Designing an antibody Fv against an Mtc1 family protein

The target is an Mtc1 family protein from Actinomycetes, and the sequence used here may be a single domain of it.

Target sequence: MAWTWRFEKSDGTETEPALTPDEFTTQGDAESWIGEFWKELLEGGAEQVTLFEDATKIYGPMSLQAD

Starting antibody Fv: VH: QVQLQESGPGLVKPSETLSLTCTVSGGSISDDYYYWGWIRQPPGKGLEWIGSIYYRGTAHYNPSLKSRVTISVDTSKNQFSLKMNSMTAADTAVYYCARASEYISDNNDYSLNYYFDYWGQGTLVTVSS VL: QSALTQPPSVSGAPGQRVAISCTGSSALIGAHTYVHWYQQLPRTAPKLLIYGNNQRPSGVPDRFSGSQSGTSASLVITGLQPEDEADYFCQSYHFKGFTHVFGTGTKVTVL

Predicted starting complex, target first:
Amino acid sequence: MAWTWRFEKSDGTETEPALTPDEFTTQGDAESWIGEFWKELLEGGAEQVTLFEDATKIYGPMSLQAD
Amino acid sequence: QVQLQESGPGLVKPSETLSLTCTVSGGSISDDYYYWGWIRQPPGKGLEWIGSIYYRGTAHYNPSLKSRVTISVDTSKNQFSLKMNSMTAADTAVYYCARASEYISDNNDYSLNYYFDYWGQGTLVTVSS
Amino acid sequence: QSALTQPPSVSGAPGQRVAISCTGSSALIGAHTYVHWYQQLPRTAPKLLIYGNNQRPSGVPDRFSGSQSGTSASLVITGLQPEDEADYFCQSYHFKGFTHVFGTGTKVTVL
């Protein structure tokens, strides 16, 4: 099982992140990582993120932009 | 049923470090789907989240407390712990440990969300000389 | 502001309806957030009452209900009973910084 984030512009178009995370072995590690690095990702041009387990979407998109 | 129990001293001197331990029974702390949190409540006042830890070691903290708080986990003992430096009278409170569970909506187009489903009974910590 | 505001107290007679508001900034309560509620009986630990805005865990009576709209959430108790006299706290979570925020708390008094 591999947990990954897909980094997107607000229109859903995939973008290249300022940080390139490894695959995570647990969902909790992926969630901790996004909670820690969301600001740096936003500053680097990502606008929203979607969580996958292998090829299956788990949830998202979640906006990195100001609420 | 998962149960959580706080342990540690009930009296701490000003400027010293509080050290509390939460023992988990009826379930494993080494669970991919839960976080483990510390929350406090000054007498007659509201609840304040201190921080949470994932069993693999990553912790998150309330920004107002982050500079003096450390949360750790010992999976071999099924425990997680709180250390809080530089205690003052304002830190007198009941300290709770709790399990954080994720809510995912039916729509799964949507955000990560956590709530506390099981709580320890709490332990009063008084800061006094 | 990282605060969820609740009225300090509400009261009702047995059998009546009471409502508890929980309000905050759009970062805390908004279109993509969920509010959770806890009941704290006198001298006890908080207990989960409502999660995900409106979901009741097993064992919570259906006279407790929750909703969320705009920057406000509400807990409603219908058919108020003496054992409902307690403190009630709302809570939000937001993934940025993995942050939990509790409301200021509301004491429910049964007359």

The site has two parts. One is a helix running from Q27 to W38, preceded by T25 and T26 and bearing the acidic D29, E31 and E36. The other is a strand, K57 to Y59, followed by a loop ending at D67.

Binder residues are marked heavy or light, and unmarked residues belong to the target. Numbering is sequential along each chain and follows no antibody scheme. Every structure, gain, loss and neutral result here is a computed estimate, not a measurement. The starting design is the first running best, and swaps carry forward only when a trial replaces the running best.

1. What do heavy Y54R and heavy Y110D do together? Heavy Y54, in CDR-H2, hydrogen-bonds to T26 and rests against T26, G28 and D29. Heavy Y110, in CDR-H3, grazes Y59 and G60. Prediction: The pair is expected to hurt. The arginine forms a salt bridge with D29 but gives up T26, and heavy D109 loses its bridge to K57. These losses may outweigh the new charge pair.

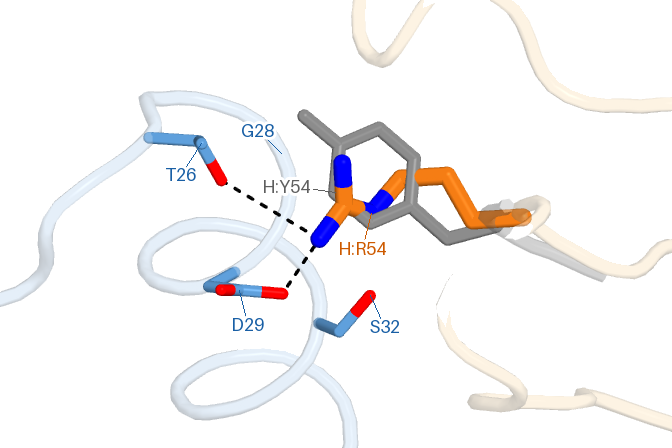
Heavy Y54R near T26, G28 and D29, with the old side chain gray, the new one orange and target residues blue. These views use one predicted model apiece and draw its polar contacts as dashes; the discussion ignores those that don't recur across predictions.

2. How do heavy I104M and heavy D109W fare in CDR-H3? The isoleucine lies against Y59, and the aspartate pairs with K57. Prediction: Predicted binding is far weaker. The variant cannot be placed reliably on the target, so its contacts are unknown. Replacing a charge partner with a bulky ring may disrupt the fit along the strand, though neither swap is tested alone.

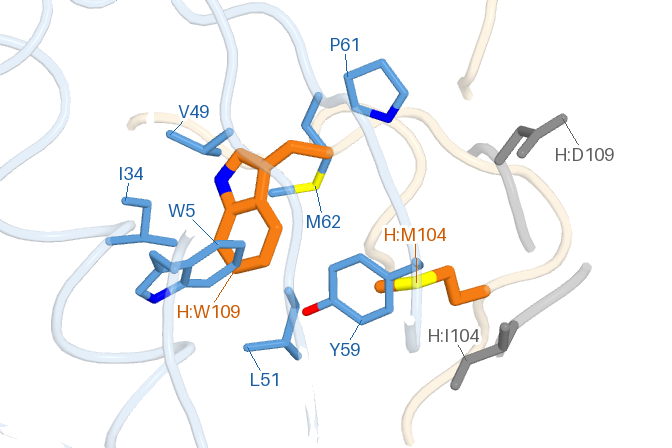
Heavy D109W and heavy I104M laid onto the earlier design's pose, near W5, Y59 and M62.

3. What follows from heavy H60F and light F98M? The histidine, in CDR-H2, hydrogen-bonds to S32, while the phenylalanine, in CDR-L3, skims E31 and G35. Prediction: Predicted affinity rises, and both swaps enter the running best. Heavy F60 lies across S32, G35 and E36, while light M98 makes only faint contact. Glycine leaves a flat patch on a helix, and covering it with a ring plausibly repays the lost hydrogen bond, although either swap could contribute.

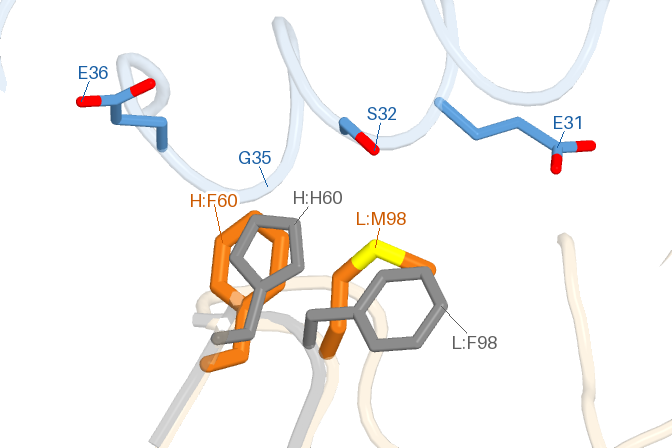
Heavy H60F and light F98M beside E31, S32, G35 and E36.

4. What is the effect of light A27V and light K96H? The alanine, in CDR-L1, just reaches D67. The lysine, in CDR-L3, lies along W38 and L64 and hydrogen-bonds to the backbone of L64 and Q65. Prediction: This variant is inferior by the score. Valine meets D67, and histidine bonds to the backbone of S63 and L64, but light G97 loses its backbone bond to G35. The ring may shift CDR-L3 out of position.

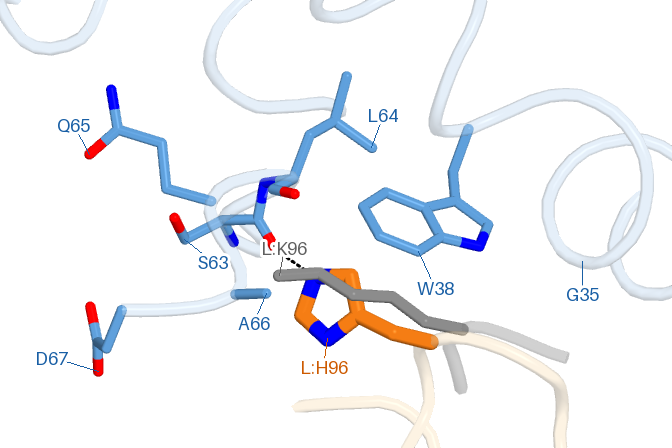
Light K96H with W38, S63, L64 and Q65.

5. What about light A27H and light K96Y? These replace the same alanine near D67 and the same lysine spanning W38, L64 and Q65. Prediction: Predicted affinity falls. The histidine hardly engages D67. Tyrosine contacts W38 and A66 and keeps the Q65 bond, but the L64 bond disappears, as does the bond from light G97 to G35. A slender, flexible hydrogen-bond donor seems to suit this spot better than a ring.

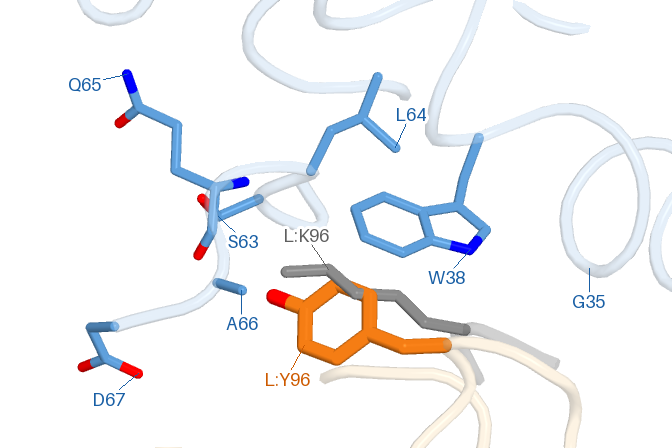
Light K96Y with W38, L64, Q65 and A66.

6. How does CDR-H2 respond to heavy Y54D and heavy R56T? The tyrosine bonds to T26 and covers G28 and D29, while the arginine forms a salt bridge with D29. Prediction: The swaps are expected to hurt. Aspartate gains a hydrogen bond to S32 but sits close to D29, which threonine only brushes. Exchanging attraction for repulsion, along with losing the ring, is a likely cause.

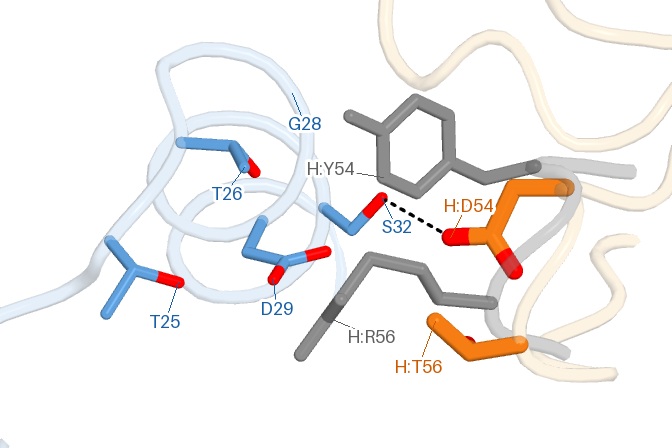
Heavy Y54D and heavy R56T near T26, D29 and S32.

7. What happens with heavy R56K and light G97L? The arginine pairs with D29, and the glycine's backbone bonds to that of G35. Prediction: Predicted affinity falls sharply, and no dependable bound arrangement emerges. Since lysine preserves the charge, suspicion leans toward the branched, nonpolar leucine where two backbones meet, but the effects cannot be separated.

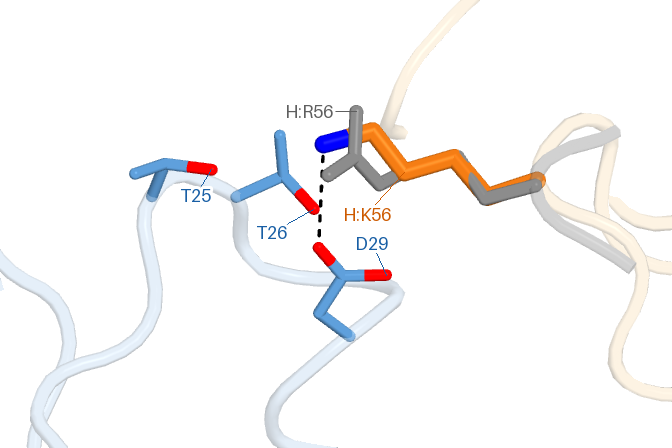
Heavy R56K near T25, T26 and D29.

8. What does light K96L do alone? The lysine contacts W38 and L64 and bonds to the backbone of L64 and Q65. Prediction: Predicted binding is weaker. Leucine rests against W38, L64 and A66 without those hydrogen bonds, and light G97 loses its bond to G35. New bonds from light S26 and light A27 to D67 apparently fail to compensate, suggesting that lysine's polar tip matters.

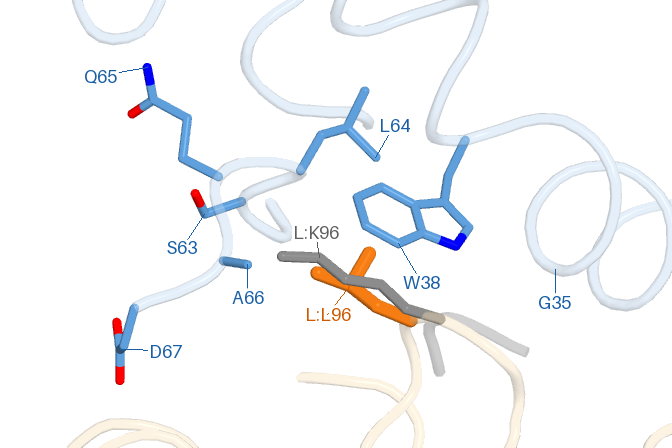
Light K96L with W38, L64 and A66.

9. How do heavy Y110W and light G97H compare with the running best? The tyrosine skims Y59 and G60, and the glycine bonds to the G35 backbone. Prediction: The pair is inferior by the score. Tryptophan reaches M62 and S63, while histidine keeps the backbone bond and adds bonds to G35 and W38. Light K96 no longer lies against L64, hinting at crowding, but the contacts do not clearly explain the result.

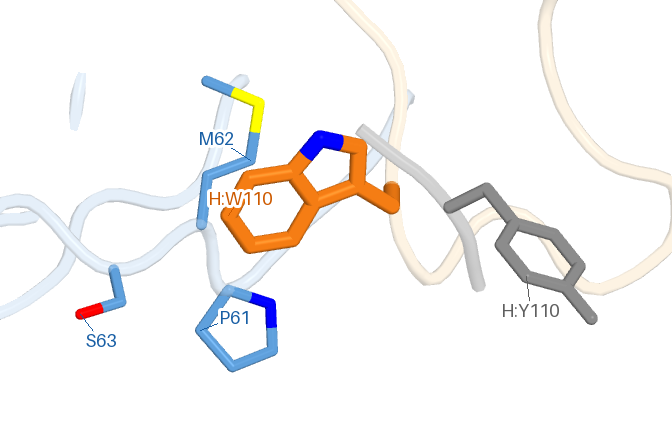
Heavy Y110W beside P61, M62 and S63.

10. What comes of heavy Y54H alone? The tyrosine bonds to T26 and covers G28 and D29. Prediction: The swap is expected to hurt. Histidine only grazes the helix, and heavy Y35 loses its bond to G28. Heavy D32 gains bonds to T26 and G28 but approaches the like-charged D29. Tyrosine probably has the reach to bond and cover the helix at once.

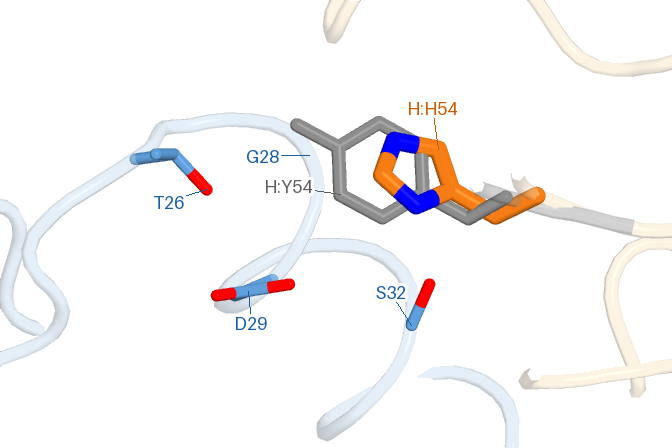
Heavy Y54H near T26, G28, D29 and S32.

11. What do heavy L112W and heavy Y114R do in CDR-H3? The leucine nestles against E31, Y59 and M62, and the tyrosine hydrogen-bonds to E31. Prediction: Predicted binding is about the same, so the running best stands. Tryptophan keeps leucine's partners, reaches W5 and bonds to E31, while arginine forms a salt bridge with E31. Both may simply fill the old roles, or their effects may cancel.

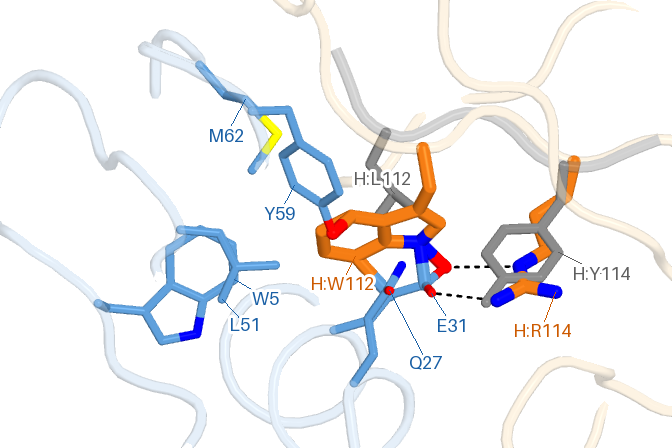
Heavy L112W and heavy Y114R among W5, E31, Y59 and M62.

12. How does heavy Y114G fare? The tyrosine supplies a hydrogen bond to E31. Prediction: Predicted affinity falls. Glycine makes no lasting contact with the target, and heavy L112 loses touch with M62. A large polar side chain here probably both partners E31 and supports the neighbouring part of the loop.

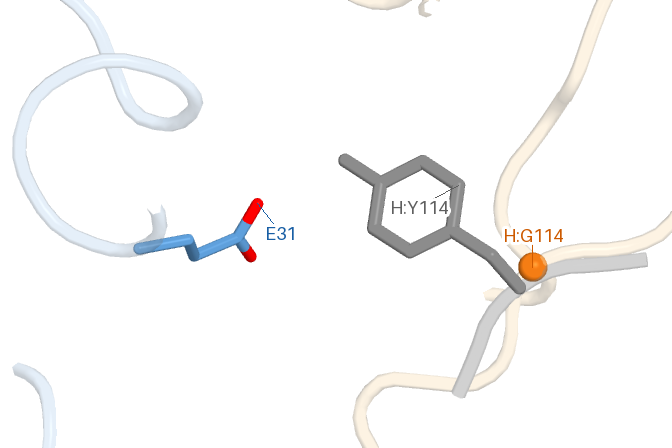
Heavy Y114G beside E31.

13. What is the effect of heavy E102R? This CDR-H3 glutamate hydrogen-bonds to Q27 and lies near E31. Prediction: Predicted binding is stronger, and the swap joins the running best. Arginine rests against Q27 and forms a salt bridge with E31, while heavy D32 shifts from T26 to bond with the backbone of Q27 and G28. Turning repulsion between two acids into attraction is the likely reason.

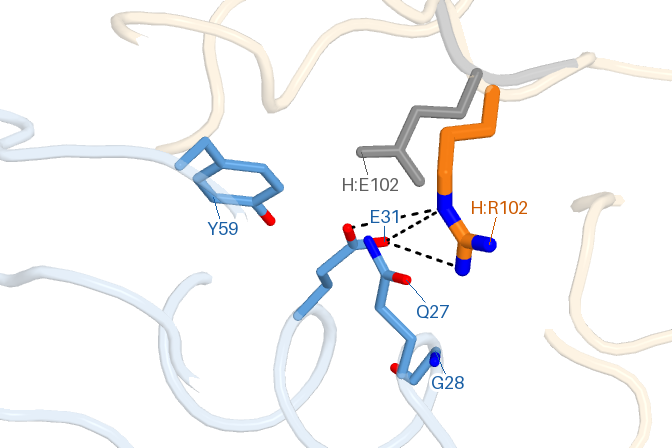
Heavy E102R near Q27, G28 and E31.

14. What follows from heavy D32H and light K96H? The aspartate, in CDR-H1, bonds to the backbone of Q27 and G28. The lysine holds W38, L64 and Q65. Prediction: By the score, this variant is inferior. Heavy H32 touches T26 instead, light H96 trades the Q65 bond for one to S63, and heavy Y35 loses both its hydrogen bonds. Aspartate suits the exposed backbone amides at a helix's start, so its removal may add to any cost of replacing lysine.

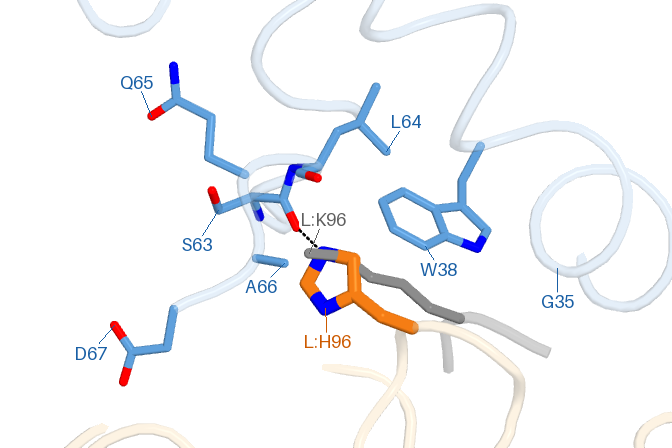
Light K96H with W38, S63, L64 and A66.

15. What happens with heavy T58S and heavy S111G? The threonine, in CDR-H2, contacts S32, and the serine, in CDR-H3, contacts Y59. Prediction: The pair is expected to help, and both swaps pass into the running best. The smaller residues only brush those partners, while light M98 settles against E31 and G35. Less bulk may let the Fv seat better, but the contacts give no firm explanation or way to divide the credit.

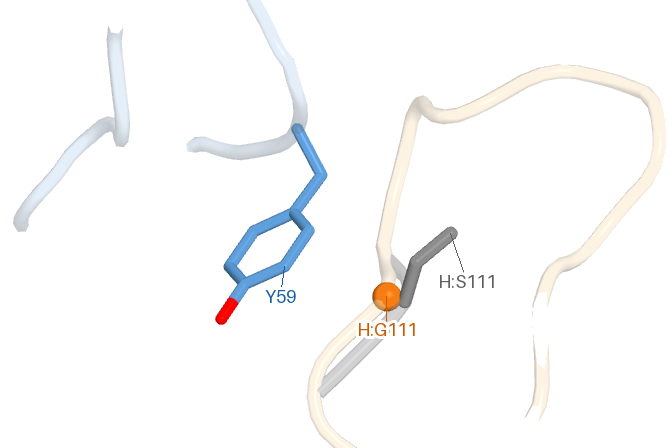
Heavy S111G beside Y59.

16. How do heavy N108P and light H32G fare? The asparagine, in CDR-H3, skims K57 through G60, and the histidine, in CDR-L1, has no regular target partner. Prediction: Predicted affinity is essentially unchanged, and neither swap is kept. Proline makes a backbone bond with G60 and heavy D109 pairs with K57, but light M98 loses its hold on G35. Gains and losses may balance.

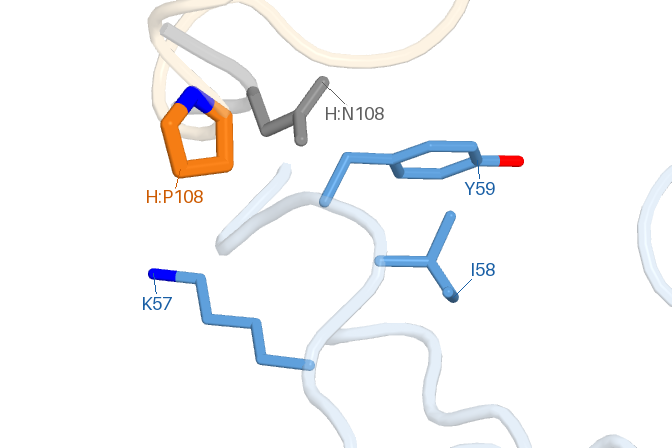
Heavy N108P beside K57, I58 and Y59.

17. What do heavy R56S and light T99I do? The arginine lies against D29 in a salt bridge, while the threonine, in CDR-L3, makes no consistent target contact. Prediction: Predicted binding holds roughly level, leaving the running best in place. Serine hydrogen-bonds to D29, and isoleucine stays unengaged. The salt bridge therefore appears replaceable by a neutral polar contact.

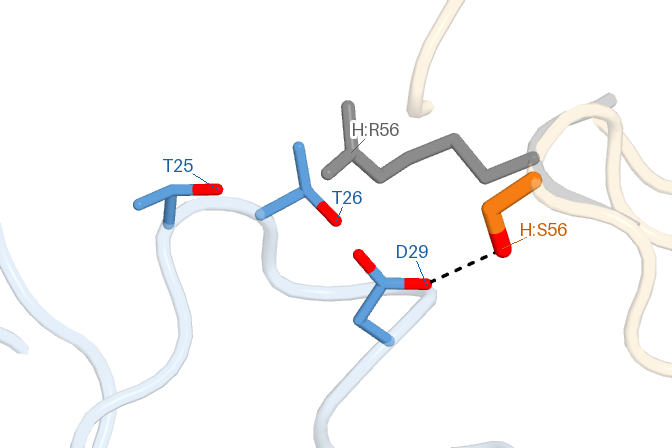
Heavy R56S near T25, T26 and D29.

The best design overall comes from trial 15. It carries heavy T58S, heavy H60F, heavy E102R, heavy S111G and light F98M. Its predicted binding is far stronger than that of the starting design, and its interface is modelled with confidence.

Final design: VH: QVQLQESGPGLVKPSETLSLTCTVSGGSISDDYYYWGWIRQPPGKGLEWIGSIYYRGSAFYNPSLKSRVTISVDTSKNQFSLKMNSMTAADTAVYYCARASRYISDNNDYGLNYYFDYWGQGTLVTVSS VL: QSALTQPPSVSGAPGQRVAISCTGSSALIGAHTYVHWYQQLPRTAPKLLIYGNNQRPSGVPDRFSGSQSGTSASLVITGLQPEDEADYFCQSYHFKGMTHVFGTGTKVTVL

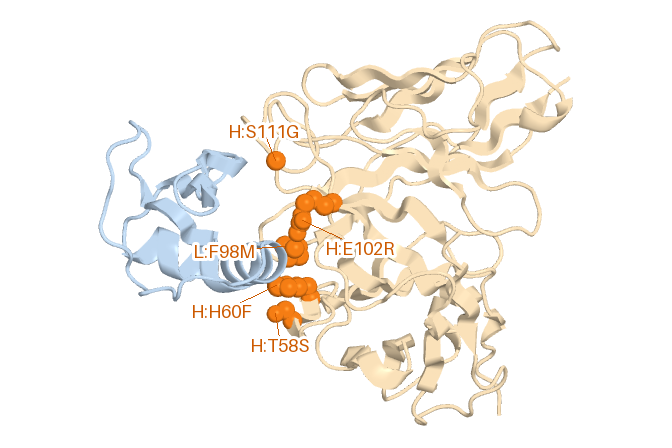
The whole final complex, with the target pale blue, the binder pale orange and side chains that differ from the start as orange spheres.

Along the helix, the predictions favor a positive charge near E31, supplied by heavy R102, the only gain traced to a single swap. They also favor a hydrogen-bonding partner for E31 at heavy 114, and heavy D32, heavy Y35 and heavy Y54 around the helix's start. Heavy 56 appears to accept either arginine or serine as a partner for D29. The nonpolar heavy F60 and light M98 near G35 are favored as a pair, as are the small heavy S58 and heavy G111.

Toward the strand and loop, the favored design covers Y59, M62 and L64 with the hydrophobic heavy L112 and light F95. It keeps lysine at light 96, which combines contact with W38 and hydrogen bonds to the target backbone, and glycine at light 97, against G35.

The predictions argue against acidic side chains close to D29 or E31, rings or leucine at light 96, and stripping the side chain from heavy 114. Bulky replacements at light 97 and heavy 109 also look risky, though they are tried only alongside other swaps. Extra contacts alone do not ensure stronger predicted binding.